A phenylalanine on a strand of the target, a DUF4124 domain-containing protein, offers a binder two things at once: an aromatic ring to lean against and a backbone available for hydrogen bonding. The binder here is a nanobody. All structures and binding effects described are computed estimates, and only experiments could confirm them.

Target sequence: MRYFFLLLFALFLSVAQAHTYKCKDKNGNWTEQACPDYEQRKQEEINKLSKQIEMKNWEPRIGMSASEVSQVIKSDQCRSTKAYKWCGPFKINATKTARGTREQWVFTNYNGMPLWYLYFDNGILVTIQD

Starting nanobody: DVQLVESGGGSVQAGGSLRLSCAASGKTDDLQLMGWFRQAPGKEREGVAAGATKLDWTYYADSVKGRFTVSLDNAENTVYLQMNSLKPEDTALYYCAASRFMYFGEIRPEDFNYWGQGTQVTVSS

Residues are numbered sequentially along each chain, not by an antibody scheme. The phenylalanine is target F90, and binder M102, in the CDR3 loop, rests against it and forms a backbone-to-backbone hydrogen bond with it. In the same loop, F101 meets target K91 and G112, while F104 spans target F90 and the neighbouring S70, I73 and K74. Binder Q32 in CDR1 and K54 and L55 in CDR2 gather around target I92. Each trial modifies the running best, initially this starting design, and is compared with it.

## Trial 1: Y103F

Y103F is predicted to improve binding. The CDR3 tyrosine only grazes target P89 and F90, and the phenylalanine, which lacks its hydroxyl, has no stable contact, so the contacts do not explain the gain. The substitution enters the running best.

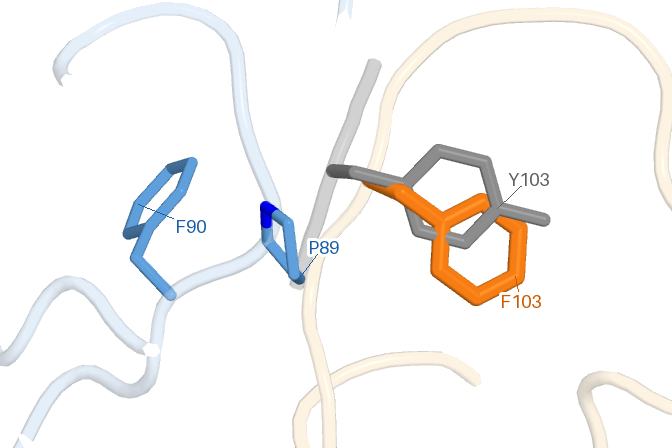
Y103F beside target P89 and F90, with the old side chain in gray, the new one in orange and target residues in blue. Dashes in these pictures mark polar contacts in a single prediction; the text counts only contacts that most of the models share.

## Trial 2: L55I/D111E

The predicted effect of L55I/D111E is strongly positive. In CDR2, leucine lies against target I92 and W105, whereas isoleucine, branched nearer the backbone, meets target I92 and E103. In CDR3, aspartate has no lasting partner, but glutamate forms a salt bridge with target R79, plausibly because its extra methylene extends its reach.

The whole nanobody also shifts: its M102 gains contact with target I92, while its F101 leaves target G112 and its F104 leaves target I73. Neither substitution can take the credit alone, and both are carried forward.

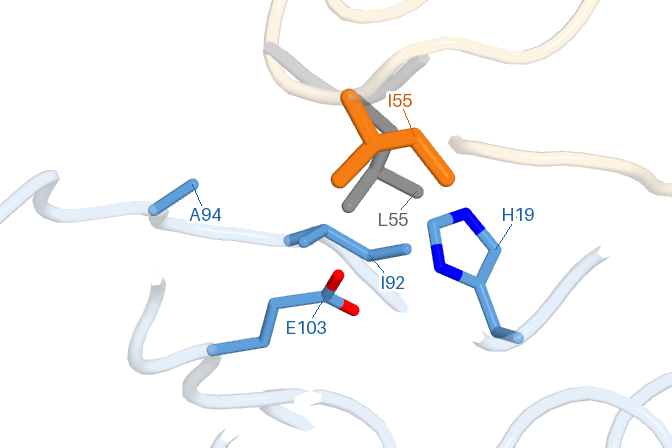
L55I near target I92, A94 and E103, with the old binder superimposed on the new pose.

## Trial 3: F101V

F101V is predicted to impair binding. The CDR3 ring lies against target P89, K91 and Y110, and valine reaches only P89. Binder F103 picks up target R79 and binder F104 regains target I73, but these apparently cannot make up for the ring's broad surface. F101 stays.

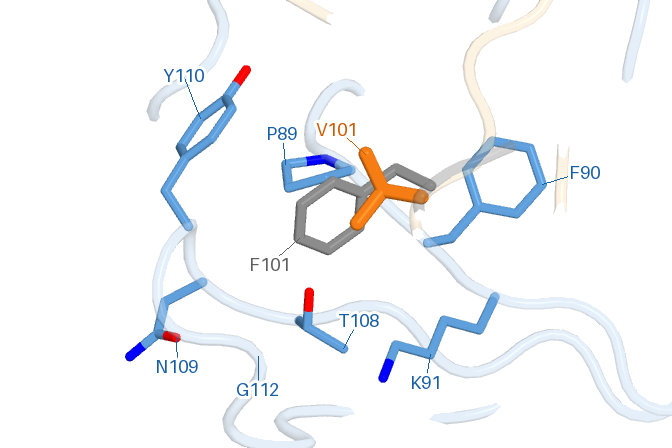
F101V among target residues including P89, K91 and Y110.

## Trial 4: D56S

For D56S, the predicted effect is negative. The substitution removes a charge from CDR2, yet neither aspartate nor serine holds a persistent contact with the target. The contacts leave the loss unexplained, and the running best keeps D56.

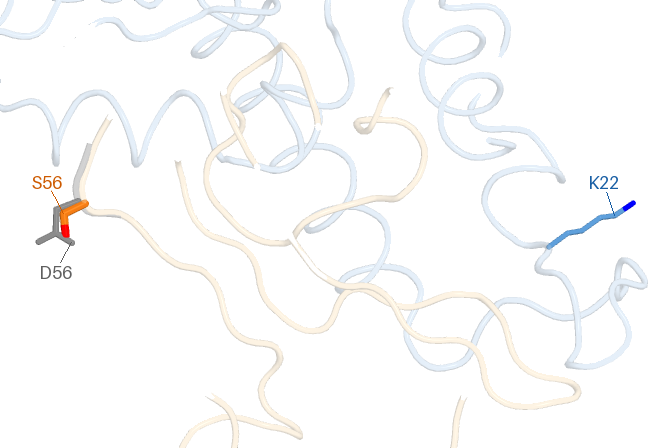
D56S shown with target K22.

## Trial 5: R108W

R108W is predicted to impair binding severely. This CDR3 arginine forms a salt bridge with target D76 and lies against target R79, despite their shared positive charge. With tryptophan, the nanobody cannot be placed reliably, so its new contacts are unknown. A bulky neutral ring may suit this charged helical patch poorly, and R108 is retained.

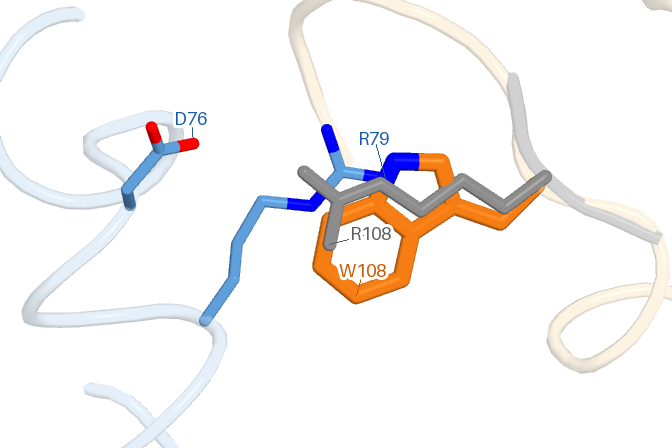
R108W near target D76 and R79, with the variant overlaid on the earlier pose.

## Trial 6: I55V/R100Y

Together, I55V/R100Y have a large negative predicted effect. Binder I55 sits against target I92 and E103, while valine, one carbon smaller, merely brushes I92. At binder position 100 in CDR3, arginine and tyrosine both just skim target K91. Lost hydrophobic packing in CDR2 is a plausible cause, though the pair does not isolate it. Neither substitution is kept.

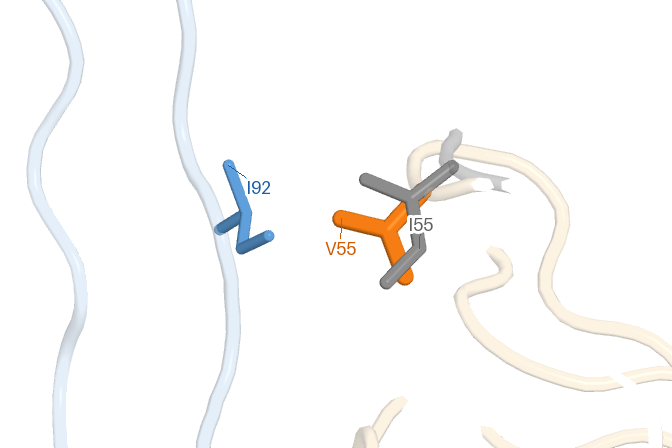
I55V beside target I92, with the old binder superimposed on the new pose.

## Trial 7: E111K

Reversing a CDR3 charge with E111K is predicted to impair binding. The salt bridge to target R79 disappears, and lysine, positive like that arginine, finds no stable partner. Binder E106 also loses its backbone hydrogen bond to R79, and binder R108 loses contact with the same residue, although binder F101 regains target G112. The glutamate may help hold this stretch of loop against the helix, and it remains.

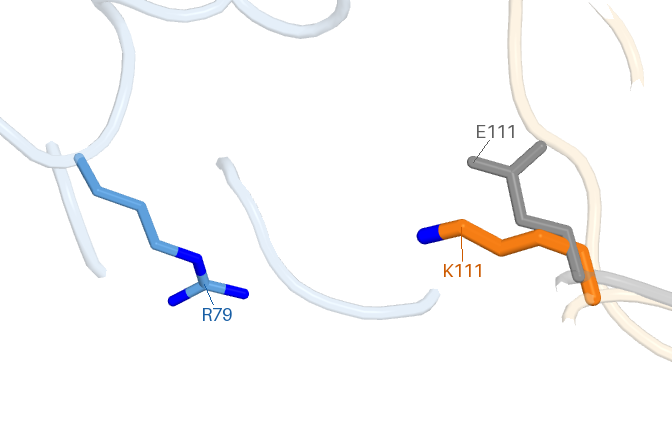
E111K shown with target R79.

## Trial 8: R100E/F101Y

R100E/F101Y leaves predicted binding essentially unchanged. Binder position 100 has only a glancing contact with target K91, whichever charge it carries. At binder position 101, tyrosine keeps target P89 and K91 and exchanges target Y110 for F90. The similar rings seem able to do similar work, although opposing effects of the two substitutions could cancel. The running best does not change.

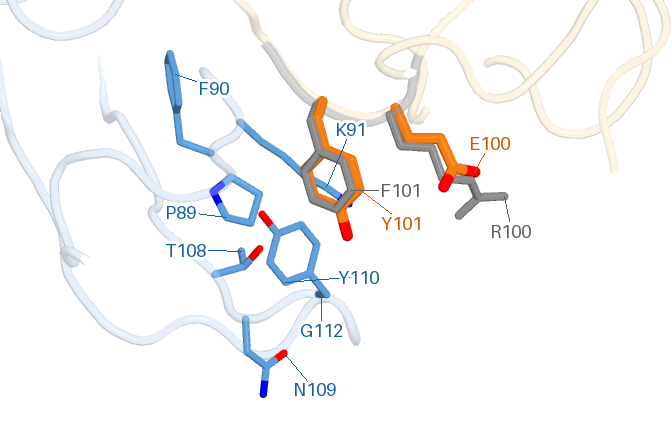
R100E/F101Y with target residues including P89, F90, K91 and Y110.

## Trial 9: F101I

The predicted effect of F101I is strongly negative. Phenylalanine covers target P89, K91 and Y110, whereas the isoleucine variant has no dependable modelled placement. Taken with F101V, this suggests that hydrophobicity is not enough: a flat ring probably fits against proline and the lysine's carbon chain better than a branched side chain does. The substitution is dropped.

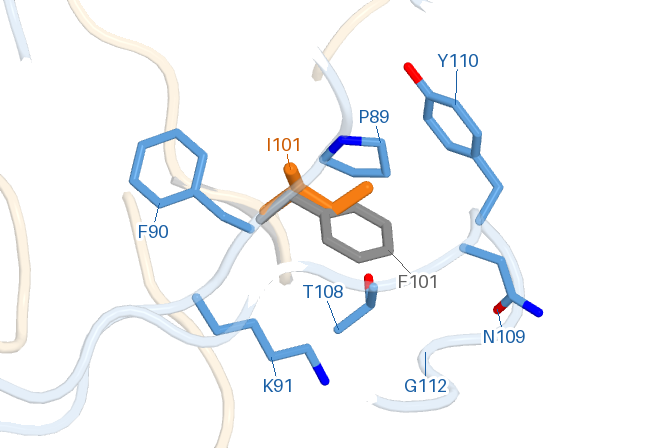
F101I near target P89, K91 and Y110, with the variant overlaid on the earlier pose.

## Trial 10: E111Q

E111Q is predicted to impair binding. Glutamine has about the length of glutamate but no charge, and the salt bridge with target R79 goes with nothing stable in its place. Since aspartate and lysine also lack this contact, it appears to need both reach and negative charge. E111 stays.

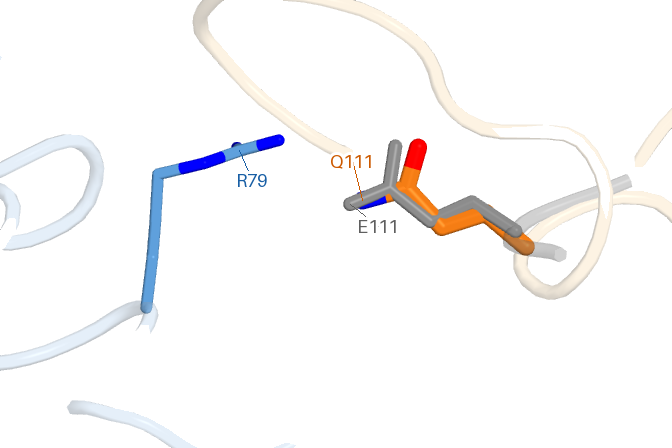
E111Q shown with target R79.

## Trial 11: D56M

With D56M, binding is predicted to be greatly impaired. The aspartate has no lasting target contact, and the methionine variant cannot be positioned with confidence, so contacts offer no explanation. Because serine also does worse, aspartate might support the shape of CDR2 or contribute through longer-range electrostatics. It is retained.

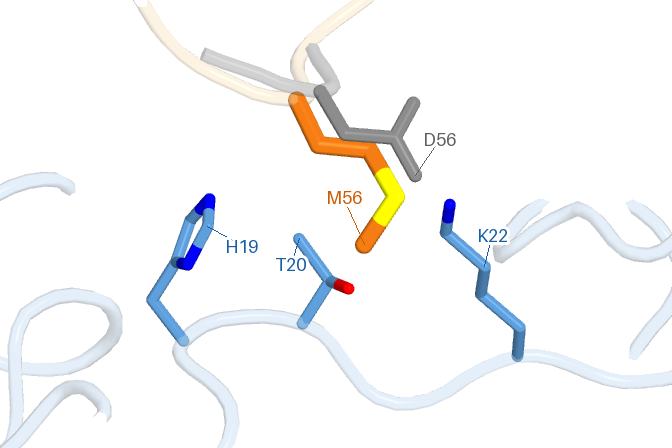
D56M with target H19, T20 and K22, the variant overlaid on the earlier pose.

## Trial 12: I55W

I55W has a large negative predicted effect. Isoleucine fits against target I92 and E103, but no trustworthy arrangement emerges for tryptophan. Its double ring may be too large for the space beside these strand residues. The running best keeps I55.

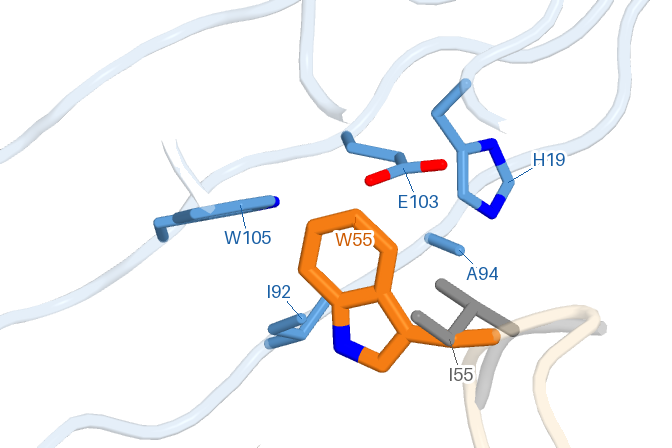
I55W near target I92, A94, E103 and W105, with the variant overlaid on the earlier pose.

## Trial 13: W57Y/F101Y/F103Y

W57Y/F101Y/F103Y is predicted to improve binding. In CDR2, W57 touches target K74 in the starting design but has no stable contact by now, nor does its replacement. Binder Y101 keeps target P89 and K91 while losing Y110. Binder position 103 returns to its original tyrosine and gives up a faint contact with target R79.

These contacts do not account for the gain, and no single substitution can be credited. All three are carried forward, undoing trial 1 in a changed sequence context.

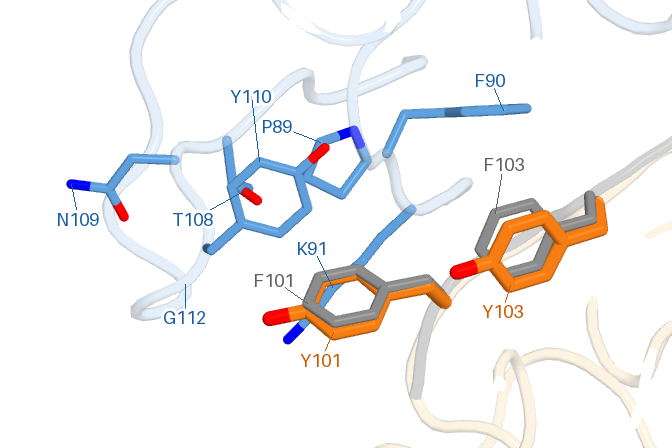
F101Y/F103Y with target residues including P89, F90, K91 and Y110.

## Trial 14: Y101W

Y101W is predicted to impair binding sharply. Tryptophan retains the tyrosine's contacts with target P89 and K91 and adds target T108 and G112. Touching more residues is therefore no guarantee of a better design. The larger ring might strain CDR3, though the contacts themselves show no cause. Y101 stays.

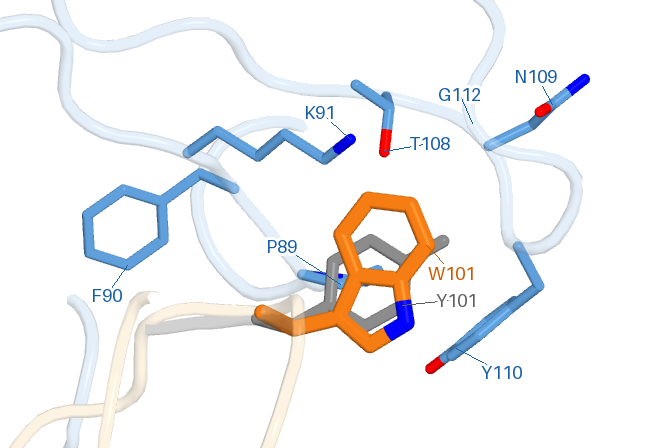
Y101W among target residues including P89, K91, T108 and G112.

## Trial 15: K54S/G105Y/R108T

For K54S/G105Y/R108T, the predicted effect is strongly negative. In CDR2, serine trades the lysine's packing against target I92 for a hydrogen bond to that residue's backbone. In CDR3, G105 lightly touches target K74 and R79, while tyrosine settles against target R79 and K82. Binder R108, which by now lacks its salt bridge to target D76, still lies along R79, and threonine loses that contact.

The new interactions may not compensate for shortening two long side chains, or the loop may need glycine's flexibility. The causes cannot be separated, and all three substitutions are discarded.

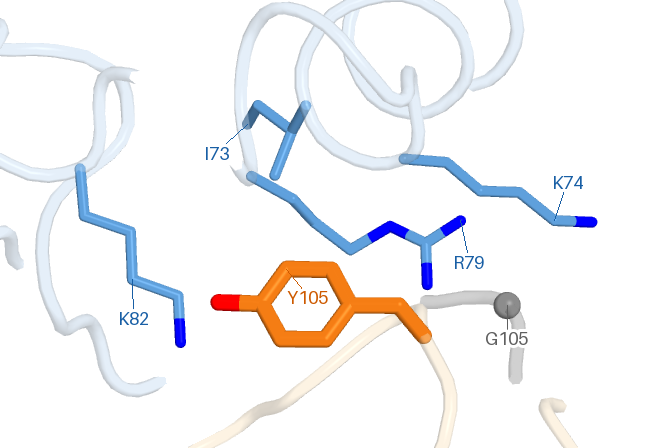
G105Y beside target I73, K74, R79 and K82.

## Trial 16: M102Y

M102Y is predicted to impair binding greatly. Methionine lies against target F90 and I92 while its backbone hydrogen-bonds to that of F90. The tyrosine variant's position on the target is uncertain. Tyrosine could in principle make the same backbone bond, so the likelier problem is a rigid ring where a flexible chain fits. M102 remains.

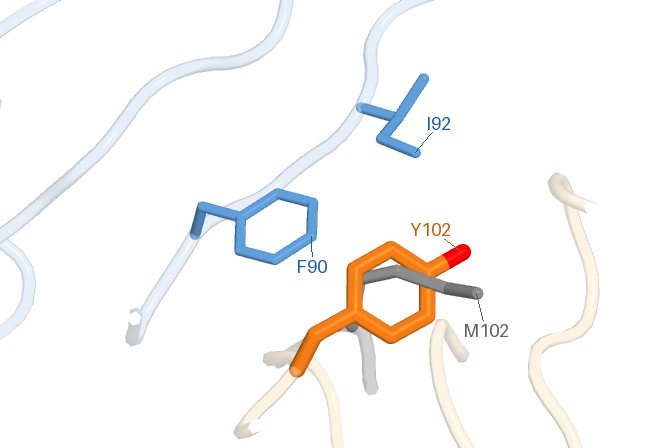
M102Y beside target F90 and I92.

## Trial 17: I55H/Y101Q/G105N

The combination I55H/Y101Q/G105N has a strongly negative predicted effect. Beforehand, binder I55 meets target I92 and E103, binder Y101 meets target P89 and K91, and binder G105 skims target K74 and R79. Afterwards there is no reliable complex to inspect. Polar replacements may weaken two packing sites at once, but individual effects are unknown, and none is kept.

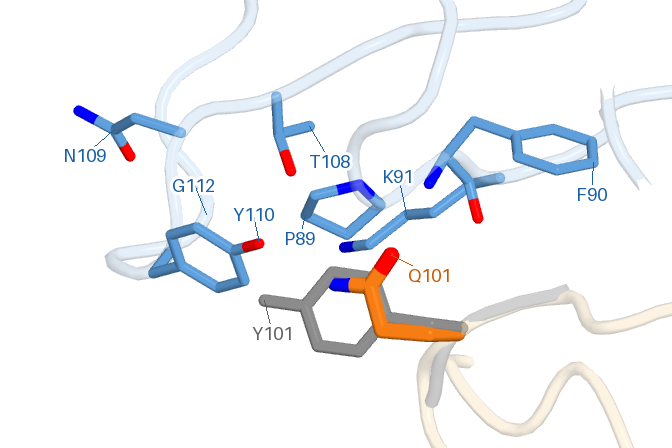
Y101Q with target residues including P89, F90 and K91.

## Trial 18: I55G/F104L/G105A

I55G/F104L/G105A is predicted to impair binding severely. Glycine removes the side chain facing target I92 and E103, leucine replaces the ring lying against target S70, K74, F90 and W105, and alanine adds a methyl group near target K74 and R79. The variant cannot be placed with any certainty. Reduced packing surface is a reasonable guess at the cause, though no substitution is isolated. The running best stands.

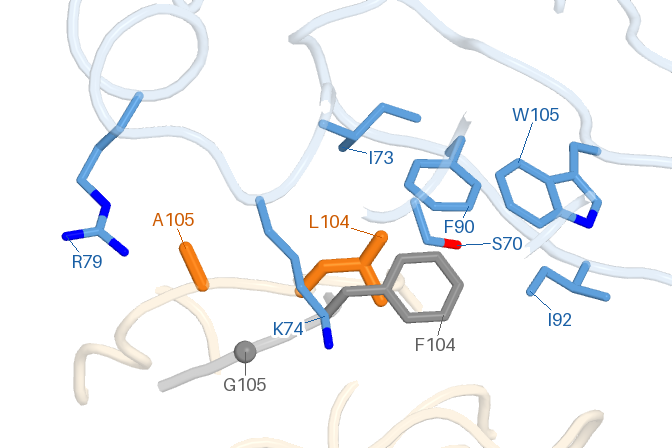
F104L/G105A among target residues including S70, K74, R79, F90 and W105.

## The overall best design

The best design is the one from trial 13. It carries L55I/W57Y/F101Y/D111E relative to the start, is predicted to bind far better, and has a confidently modelled interface.

Final nanobody: DVQLVESGGGSVQAGGSLRLSCAASGKTDDLQLMGWFRQAPGKEREGVAAGATKIDYTYYADSVKGRFTVSLDNAENTVYLQMNSLKPEDTALYYCAASRYMYFGEIRPEEFNYWGQGTQVTVSS

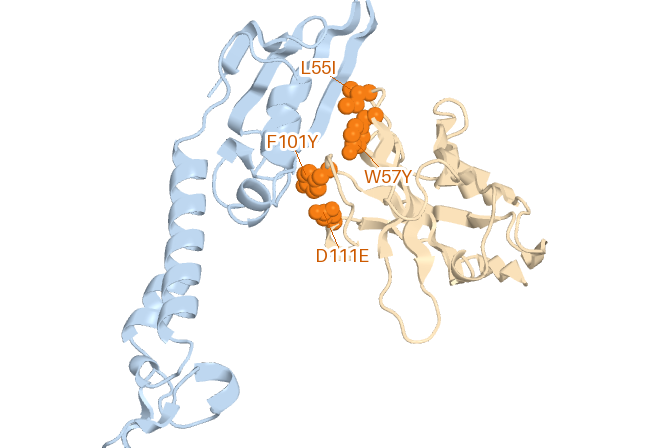
The whole final complex, with the target in pale blue, the binder in pale orange and side chains that differ from the start as orange spheres.

## What this target wants from a binder

The predictions favor closely fitted packing around target P89 to I92. Binder position 102 suits a flexible methionine, backbone-bonded to target F90. Binder position 101 suits a single aromatic ring, phenylalanine or tyrosine, against target P89 and K91, and binder position 55 does best with isoleucine against target I92. Binder F104, K54 and Q32 complete this surface, although the first two are changed only in combinations and Q32 is never varied.

On the helical side, the predictions favor surrounding target R79 with a glutamate at binder position 111 for the salt bridge, an arginine at 108 for packing and a backbone hydrogen bond from binder E106. They also favor keeping binder D56, despite its lack of direct contact, and more tentatively G105.

The binder changes they disfavor are tryptophan at 55, 101 or 108, valine or isoleucine at 101, tyrosine at 102, and neutralizing or reversing the charge at 111. Combinations that shrink position 55 also fare poorly, so the predictions favor matching each side chain's size, shape and charge to its patch over simply adding contacts.